Designing a minibinder against a bacterial PilZ domain-containing protein

A phenylalanine was the only aromatic residue at the binding site of this PilZ domain-containing protein. It lay among strands rich in aliphatic side chains, bordered by more polar loops. The candidate binder was a helical protein of 85 residues.

Target sequence: MDIETRLHPRILVNWYAFIKTFQGSITGKTKDISVDGACIFSPMEPELGQNFTIILKPPGAKSIPVIAKLVWSDNLDIDDKAVFGMGIRFMAISPENRQYIASLVEKERSDQPS

Starting binder sequence: NEEEEEDEEEEEELLFEVKGDYNNYERTRYKLKRPVTKKEKKRLFKALARIKKKAKRIKKKKPNSDIVDFTLYLVDKLADLLKKQ

Co-folded model of the target and the binder:
Amino acid sequence: MDIETRLHPRILVNWYAFIKTFQGSITGKTKDISVDGACIFSPMEPELGQNFTIILKPPGAKSIPVIAKLVWSDNLDIDDKAVFGMGIRFMAISPENRQYIASLVEKERSDQPS
Amino acid sequence: NEEEEEDEEEEEELLFEVKGDYNNYERTRYKLKRPVTKKEKKRLFKALARIKKKAKRIKKKKPNSDIVDFTLYLVDKLADLLKKQ
Repeated sequence: MDIETRLHPRILVNWYAFIKTFQGSITGKTKDISVDGACIFSPMEPELGQNFTIILKPPGAKSIPVIAKLVWSDNLDIDDKAVFGMGIRFMAISPENRQYIASLVEKERSDQPS
Repeated sequence: NEEEEEDEEEEEELLFEVKGDYNNYERTRYKLKRPVTKKEKKRLFKALARIKKKAKRIKKKKPNSDIVDFTLYLVDKLADLLKKQ
């Protein structure tokens, strides 16, 4: 059980995440996502303002732009490779894109016993 | 090509502008814990109207732009929040 308070279930997805910084775009990857947030791995620490834009790109689907806020970050070592981990919260996301994510979460849970 | 890059730059500039307006609104409401003033509201509506006009012009050229769609969504959402304040 995750001790951190998360109000919405998360699914493990490996989407490209284009993090828009003051100096340009950094390409990262999601580890997981929910309707209100994501965990993202970045190859480097981005220079971010209070709120920033991330464009999420699920494979074979429309891009999902969001306004996000950084909740936590840490330098990680994954498979002997240094990465920058970020927990982000969506401060704004369109209703259509939020519903798309919700549908993916529901689909992953749809095989639960009745 | 250079024309598509200029259009993409304009799209991102508009999103950046409305993000800034959203940040200012959030700071006022959440950090300063007050409603925006009548003067601030008037300035924001003017800015949103300008952004919306430009975004709609781009949408005619690029009807499937996710960035333009999101910009228009943010404009409408912030305008609604200001009206309901």

Every structure and every effect on binding described here was computed, not measured.

The starting binder met the target with two helices. On helix 1, Glu12 paired with target Lys20, while Lys19, Asn23 and Glu26 gathered around target Asn51. On helix 3, Asp66, Ile67, Phe70, Tyr73 and Leu74 faced the neighbouring strands and loops. Each step altered the current lead, the best design up to that point, and was compared with it.

Step 1. Together, p.Glu12Asp, p.Asp66Ser and p.Phe70Tyr were predicted to be highly unfavorable for binding. Glu12 and Asp66 had formed salt bridges with target Lys20 and Lys62, and Phe70 had rested on target Pro65, Val66, Ile67, Ala92 and Ile93. The variant had no reliable pose. A tyrosine hydroxyl may have been costly on that nonpolar patch, but the replacements could not be separated.

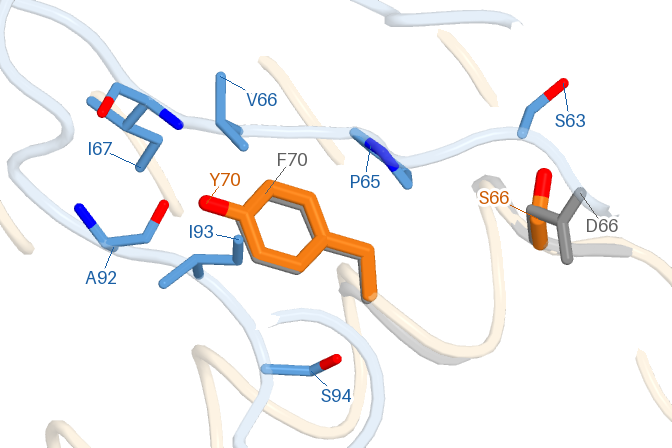
p.Phe70Tyr and p.Asp66Ser overlaid on the earlier pose near target Ser63, Pro65 and Ile67, with old side chains gray, new ones orange and target residues blue. Dashes in these pictures mark polar contacts in a single prediction; a bond that most other predictions lack is treated as absent in the text.

Step 2. Predicted binding strength for the p.Lys19Trp, p.Ile67Tyr and p.Phe70Tyr variant was far lower than for the current lead. Lys19 had lain against target Phe52 and Ile67 and hydrogen-bonded to the backbone of target Asn51; the binder's own Ile67 had touched target Ile55. No dependable complex emerged, perhaps because the larger side chains crowded the interface.

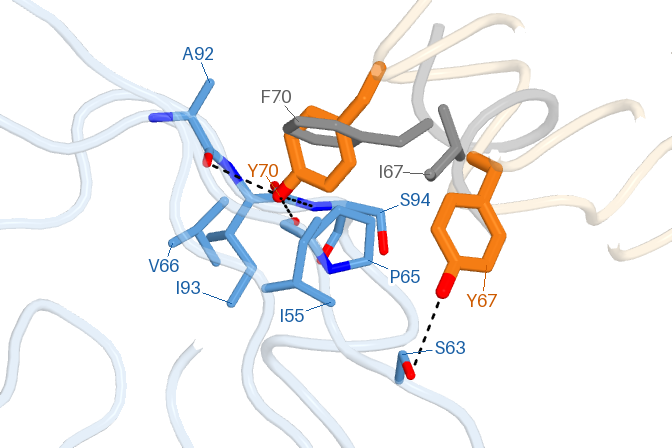
p.Phe70Tyr and p.Ile67Tyr beside target Ile55, Pro65 and Ala92.

Step 3. The replacements p.Tyr22Phe and p.Asp66Ser strengthened modelled binding, and the variant became the current lead. Ser66 kept the hydrogen bond to the backbone of target Ser63 but gave up aspartate's salt bridge and packing. Binder position 22 made no steady contact either way, while Asn23 lost its packing on target Asn51 and Tyr73 its contact with target Ile93. These contacts did not explain the gain.

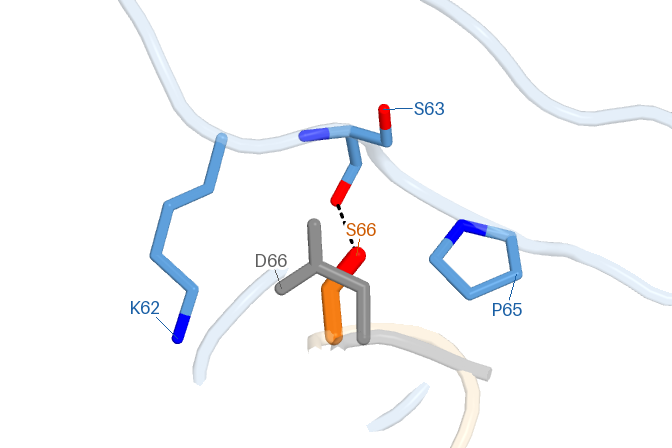
p.Asp66Ser beside target Lys62, Ser63 and Pro65.

Step 4. The pair p.Asp69Arg and p.Tyr73Leu was computed to be very unfavorable for binding, and no trustworthy pose was found. Asp69 had lacked a steady partner, whereas Tyr73 had covered target Ser94 and Pro95. Aromatic rings stack well on proline, so leucine may have been a poor substitute; arginine may also have been repelled by nearby target Lys62.

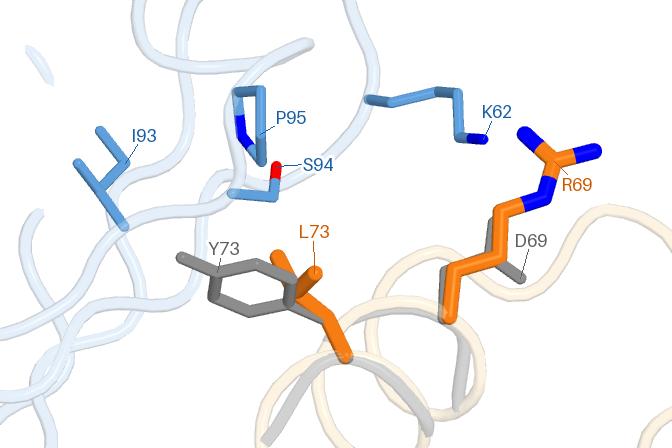
p.Tyr73Leu and p.Asp69Arg overlaid on the earlier pose near target Lys62, Ser94 and Pro95.

Step 5. With p.Asp69Glu, p.Phe70Tyr and p.Tyr73Lys, expected binding strength fell far below that of the current lead. The variant could not be placed reliably. Position 69 kept its charge, so the likelier causes were the hydroxyl added at position 70 and the ring removed from above target Pro95.

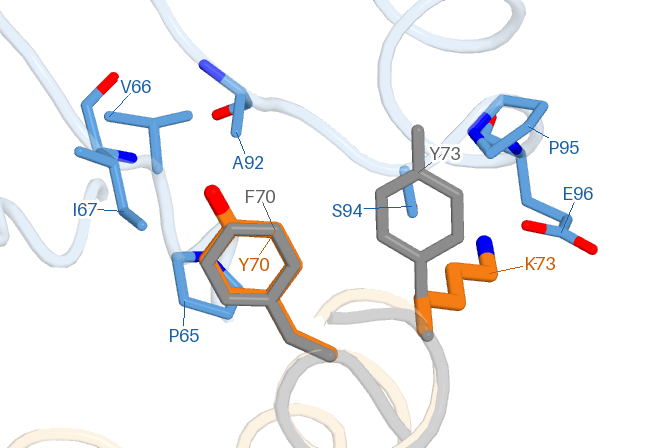
p.Phe70Tyr and p.Tyr73Lys overlaid on the earlier pose near target Pro65, Ile67 and Pro95.

Step 6. Introducing p.Glu26Ser, p.Phe70Trp and p.Lys77Trp greatly weakened predicted binding and left the pose uncertain. Glu26 had only grazed target Asn51, and Lys77 had scarcely reached target Met91 and Ala92. Phe70 had been much more closely engaged, which suggested that tryptophan fitted its patch poorly.

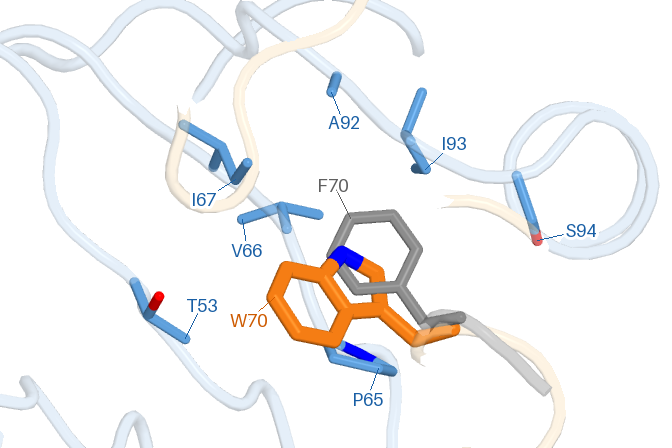
p.Phe70Trp overlaid on the earlier pose near target Pro65, Ile67, Ala92 and Ile93.

Step 7. The combination of p.Glu12Ser and p.Ile67Val was unfavorable for modelled binding. Short, neutral Ser12 lost the salt bridge to target Lys20. Val67, one carbon smaller than isoleucine, merely brushed target Ile55 and Pro65. Either loss could have accounted for the decline.

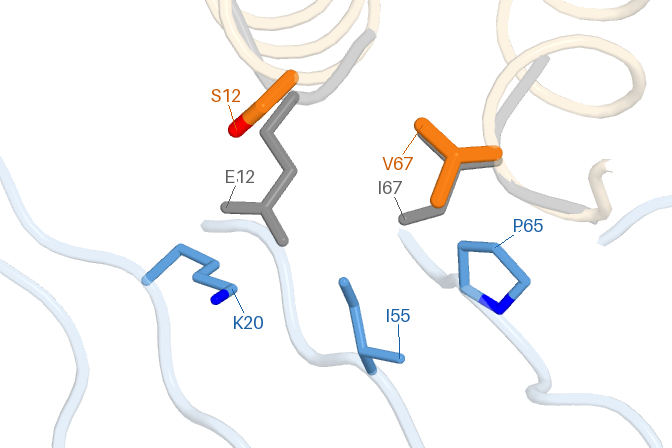
p.Ile67Val and p.Glu12Ser beside target Lys20, Ile55 and Pro65.

Step 8. For the p.Lys31Gln and p.Phe70Met variant, computed binding strength was much lower than for the current lead, with no credible pose. Lys31 had made only glancing contact with target Gln50, so suspicion fell on position 70. Methionine is nonpolar but flexible, and its apparent unsuitability suggested that the patch favored the shape of a phenyl ring as well as its hydrophobicity.

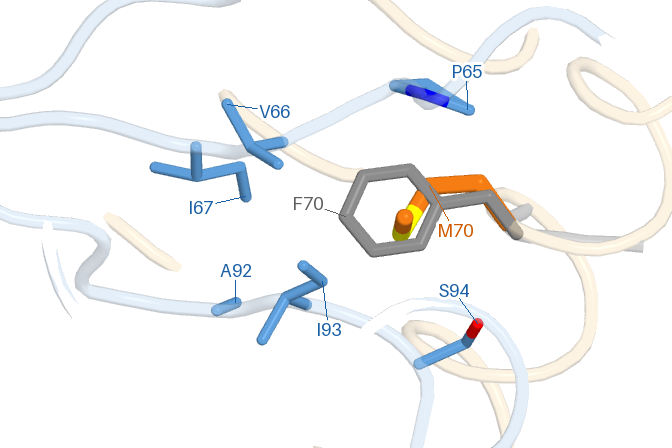
p.Phe70Met overlaid on the earlier pose near target Pro65, Val66, Ile67 and Ala92.

Step 9. On helix 1, p.Phe16Asp and p.Lys31Leu strengthened predicted binding, and both passed into the current lead. Binder Phe16 had packed against target Phe22, whereas Asp16 just reached target Thr53. Leu31 lost the faint contact with target Gln50. The aromatic contact was evidently dispensable, but nothing at the interface accounted for the improvement.

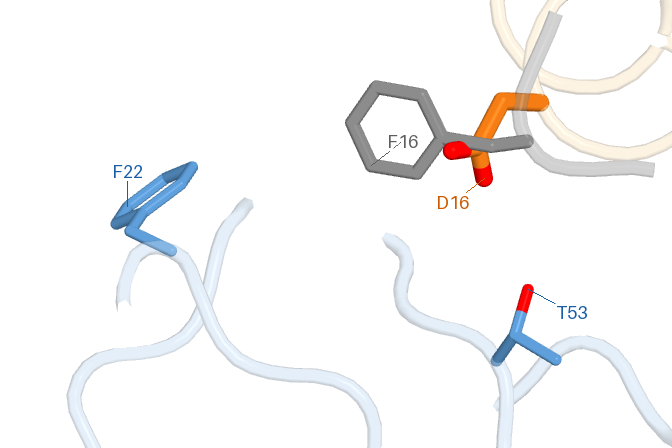
p.Phe16Asp beside target Phe22 and Thr53.

Step 10. Together, p.Lys19Ile and p.Ile67Val were expected to be strongly unfavorable for binding. The variant had no settled pose. Lysine had offered a long hydrocarbon stem to target Phe52 and Ile67 and an amino group to the backbone of target Asn51. Branched, shorter isoleucine probably could not do both jobs, and valine may have loosened the packing on target Ile55.

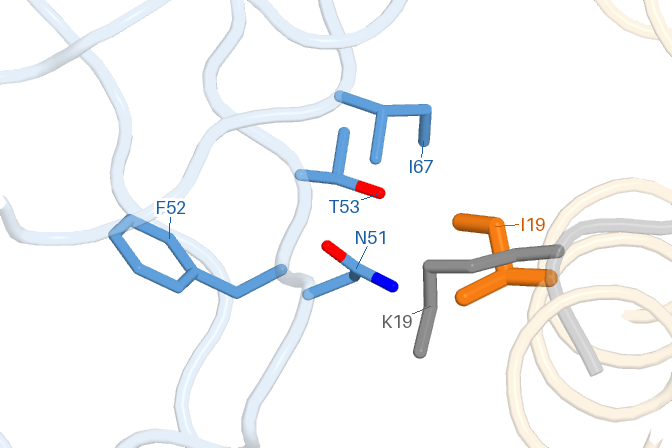
p.Lys19Ile beside target Asn51, Phe52, Thr53 and Ile67.

Step 11. Modelled binding strength for the p.Lys19Ile and p.Asn24Arg variant was far below that of the current lead, and its placement was again unreliable. Asn24 had held no steady contact with the target, which made the loss of Lys19 the more plausible cause.

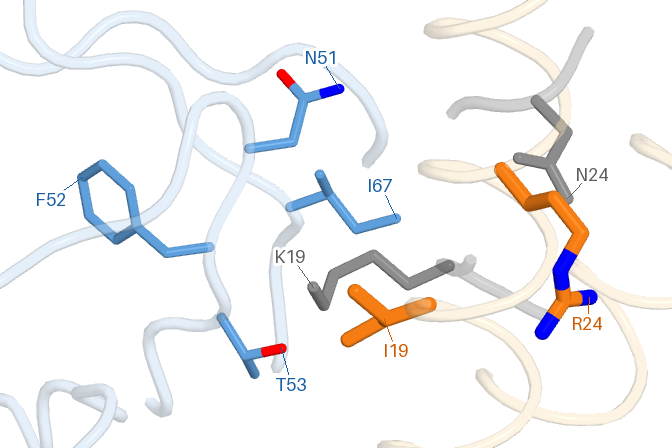
p.Lys19Ile and p.Asn24Arg with target Asn51, Phe52, Thr53 and Ile67.

Step 12. The replacements p.Glu12Asp, p.Ala47Gly and p.Ile67Val strengthened computed binding, and all entered the current lead. Asp12 preserved the salt bridge to target Lys20, Gly47 on helix 2 had no steady contact, and Val67 lightly touched target Ile55 and Pro65. Binder Leu15 gained packing on target Thr53 and Ile55, and binder Phe22 on target Ile67, suggesting that helix 1 had settled closer. In hindsight, the lost charge was the likelier problem in step 7, and Tyr70 in step 1.

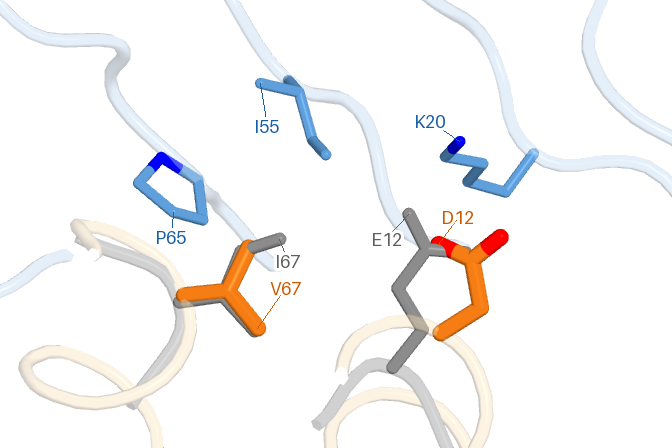
p.Ile67Val and p.Glu12Asp beside target Lys20, Ile55 and Pro65.

Step 13. The set p.Glu9Arg, p.Lys19Ile and p.Thr28Ile was predicted to be very unfavorable for binding. Positions 9 and 28 had no steady contacts before or after. Ile19 kept target Ile67 but exchanged target Phe52 for Thr53. Binder Asp16 replaced Asp12 as the partner of target Lys20, and Leu15 lost its packing, as though helix 1 had slipped.

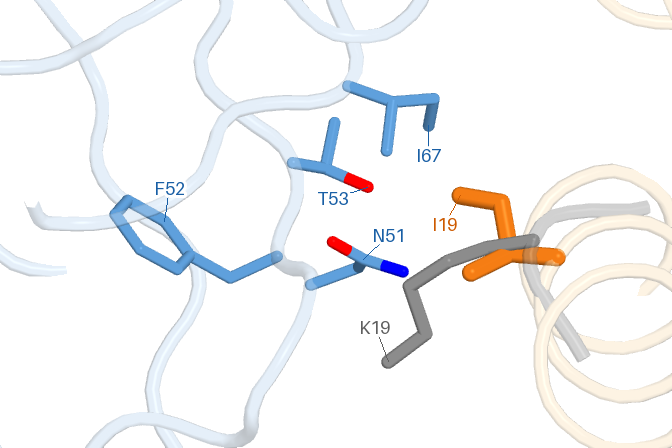
p.Lys19Ile among target Asn51, Phe52, Thr53 and Ile67.

Step 14. With p.Pro35Leu and p.Thr71Val, expected binding strength was lower than for the current lead. Neither the loop position 35 nor position 71 on helix 3 steadily touched the target, yet Leu15 lost target Ile55 and binder Phe22 lost target Met91 and Ala92. The effect was presumably indirect, through the arrangement of the helices.

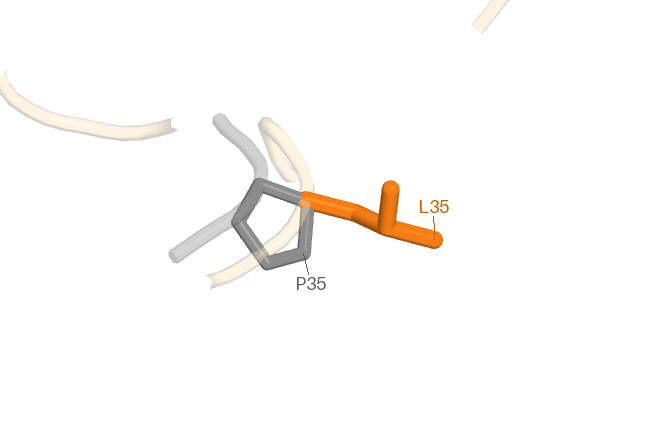
p.Pro35Leu, with no target residue near enough to be drawn.

Step 15. Introducing p.Asn1Ser, p.Glu9Arg and p.Lys19Ile sharply weakened modelled binding. Positions 1 and 9 remained without steady partners, and Ile19 retained only target Ile67. As in step 13, target Lys20 switched from Asp12 to Asp16, and Leu15 left target Thr53 and Ile55.

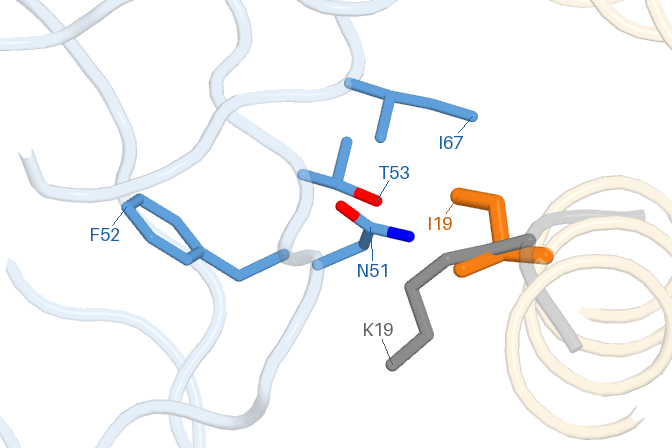
p.Lys19Ile near target Asn51, Phe52, Thr53 and Ile67.

Step 16. The pair p.Lys19Ile and p.Arg43Ser was computed to be highly unfavorable for binding. Position 43, on helix 2, made no steady contact in either form. Ile19 again lost target Phe52, and the same changes appeared at Asp12, Leu15 and Asp16. Their recurrence without Arg9 pointed to Ile19 as the source.

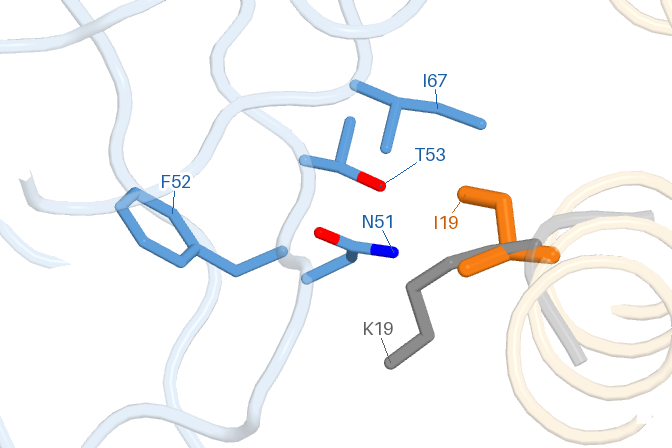
p.Lys19Ile facing target Asn51, Phe52, Thr53 and Ile67.

Step 17. Predicted binding strength for the p.Lys19Ile and p.Glu26Thr variant was far lower than for the current lead, and no reliable pose remained. Glu26 had hydrogen-bonded to target Asn51, which the shorter threonine probably could not reach. That loss may have compounded the removal of Lys19 from target Phe52.

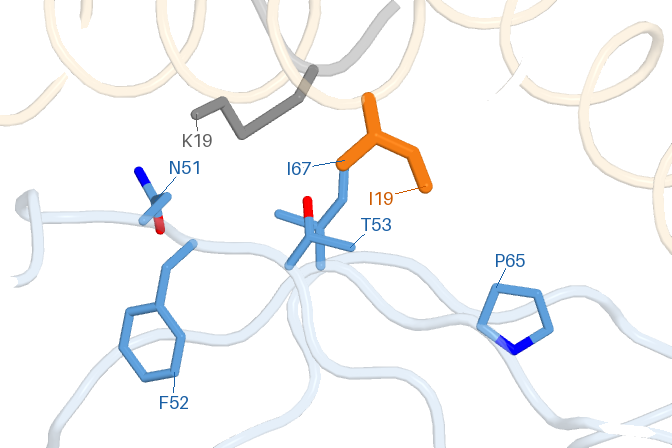
p.Lys19Ile with target Asn51, Phe52, Thr53, Pro65 and Ile67.

The best design was therefore the one from step 12. It carried p.Glu12Asp, p.Phe16Asp, p.Tyr22Phe, p.Lys31Leu, p.Ala47Gly, p.Asp66Ser and p.Ile67Val, had a confidently modelled interface, and was predicted to bind far better than the starting design.

Final binder sequence: NEEEEEDEEEEDELLDEVKGDFNNYERTRYLLKRPVTKKEKKRLFKGLARIKKKAKRIKKKKPNSSVVDFTLYLVDKLADLLKKQ

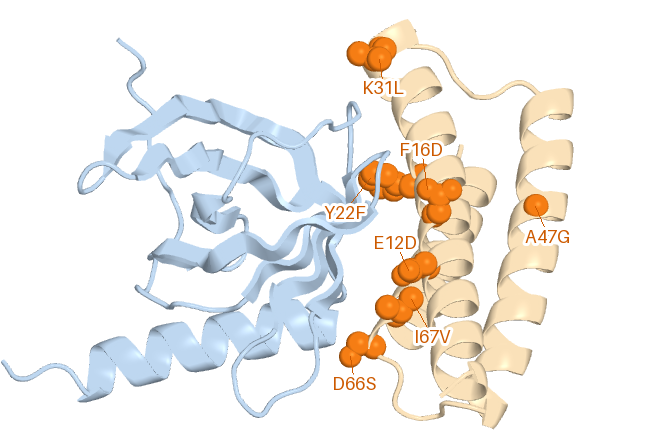
The final complex, with the target pale blue, the binder pale orange and side chains that differ from the start as orange spheres.

The predictions favored a nonpolar centre built around target Ile67. Binder Phe70 covered it along with target Pro65, Val66, Ala92 and Ile93, supported by binder Leu74 and by binder Phe22, which also reached target Met91. Lys19 supplied a long, unbranched side chain against target Phe52 and Ile67, Leu15 covered target Thr53 and Ile55, and Tyr73 laid a ring over target Ser94 and Pro95.

At the rim, the models favored polar partners: an acid at binder position 12 for target Lys20, Asp69 for target Lys62, Asn23 and Glu26 for target Asn51, and a small serine at position 66 for the backbone of target Ser63. Bulk was not required at binder positions 16 or 67.

The predictions argued against tyrosine, tryptophan or methionine at binder position 70, isoleucine or tryptophan at 19, leucine or lysine at 73, and loss of the charge at 12. Because no replacement was tested alone, these preferences remained inferences, best supported for Phe70 and Lys19.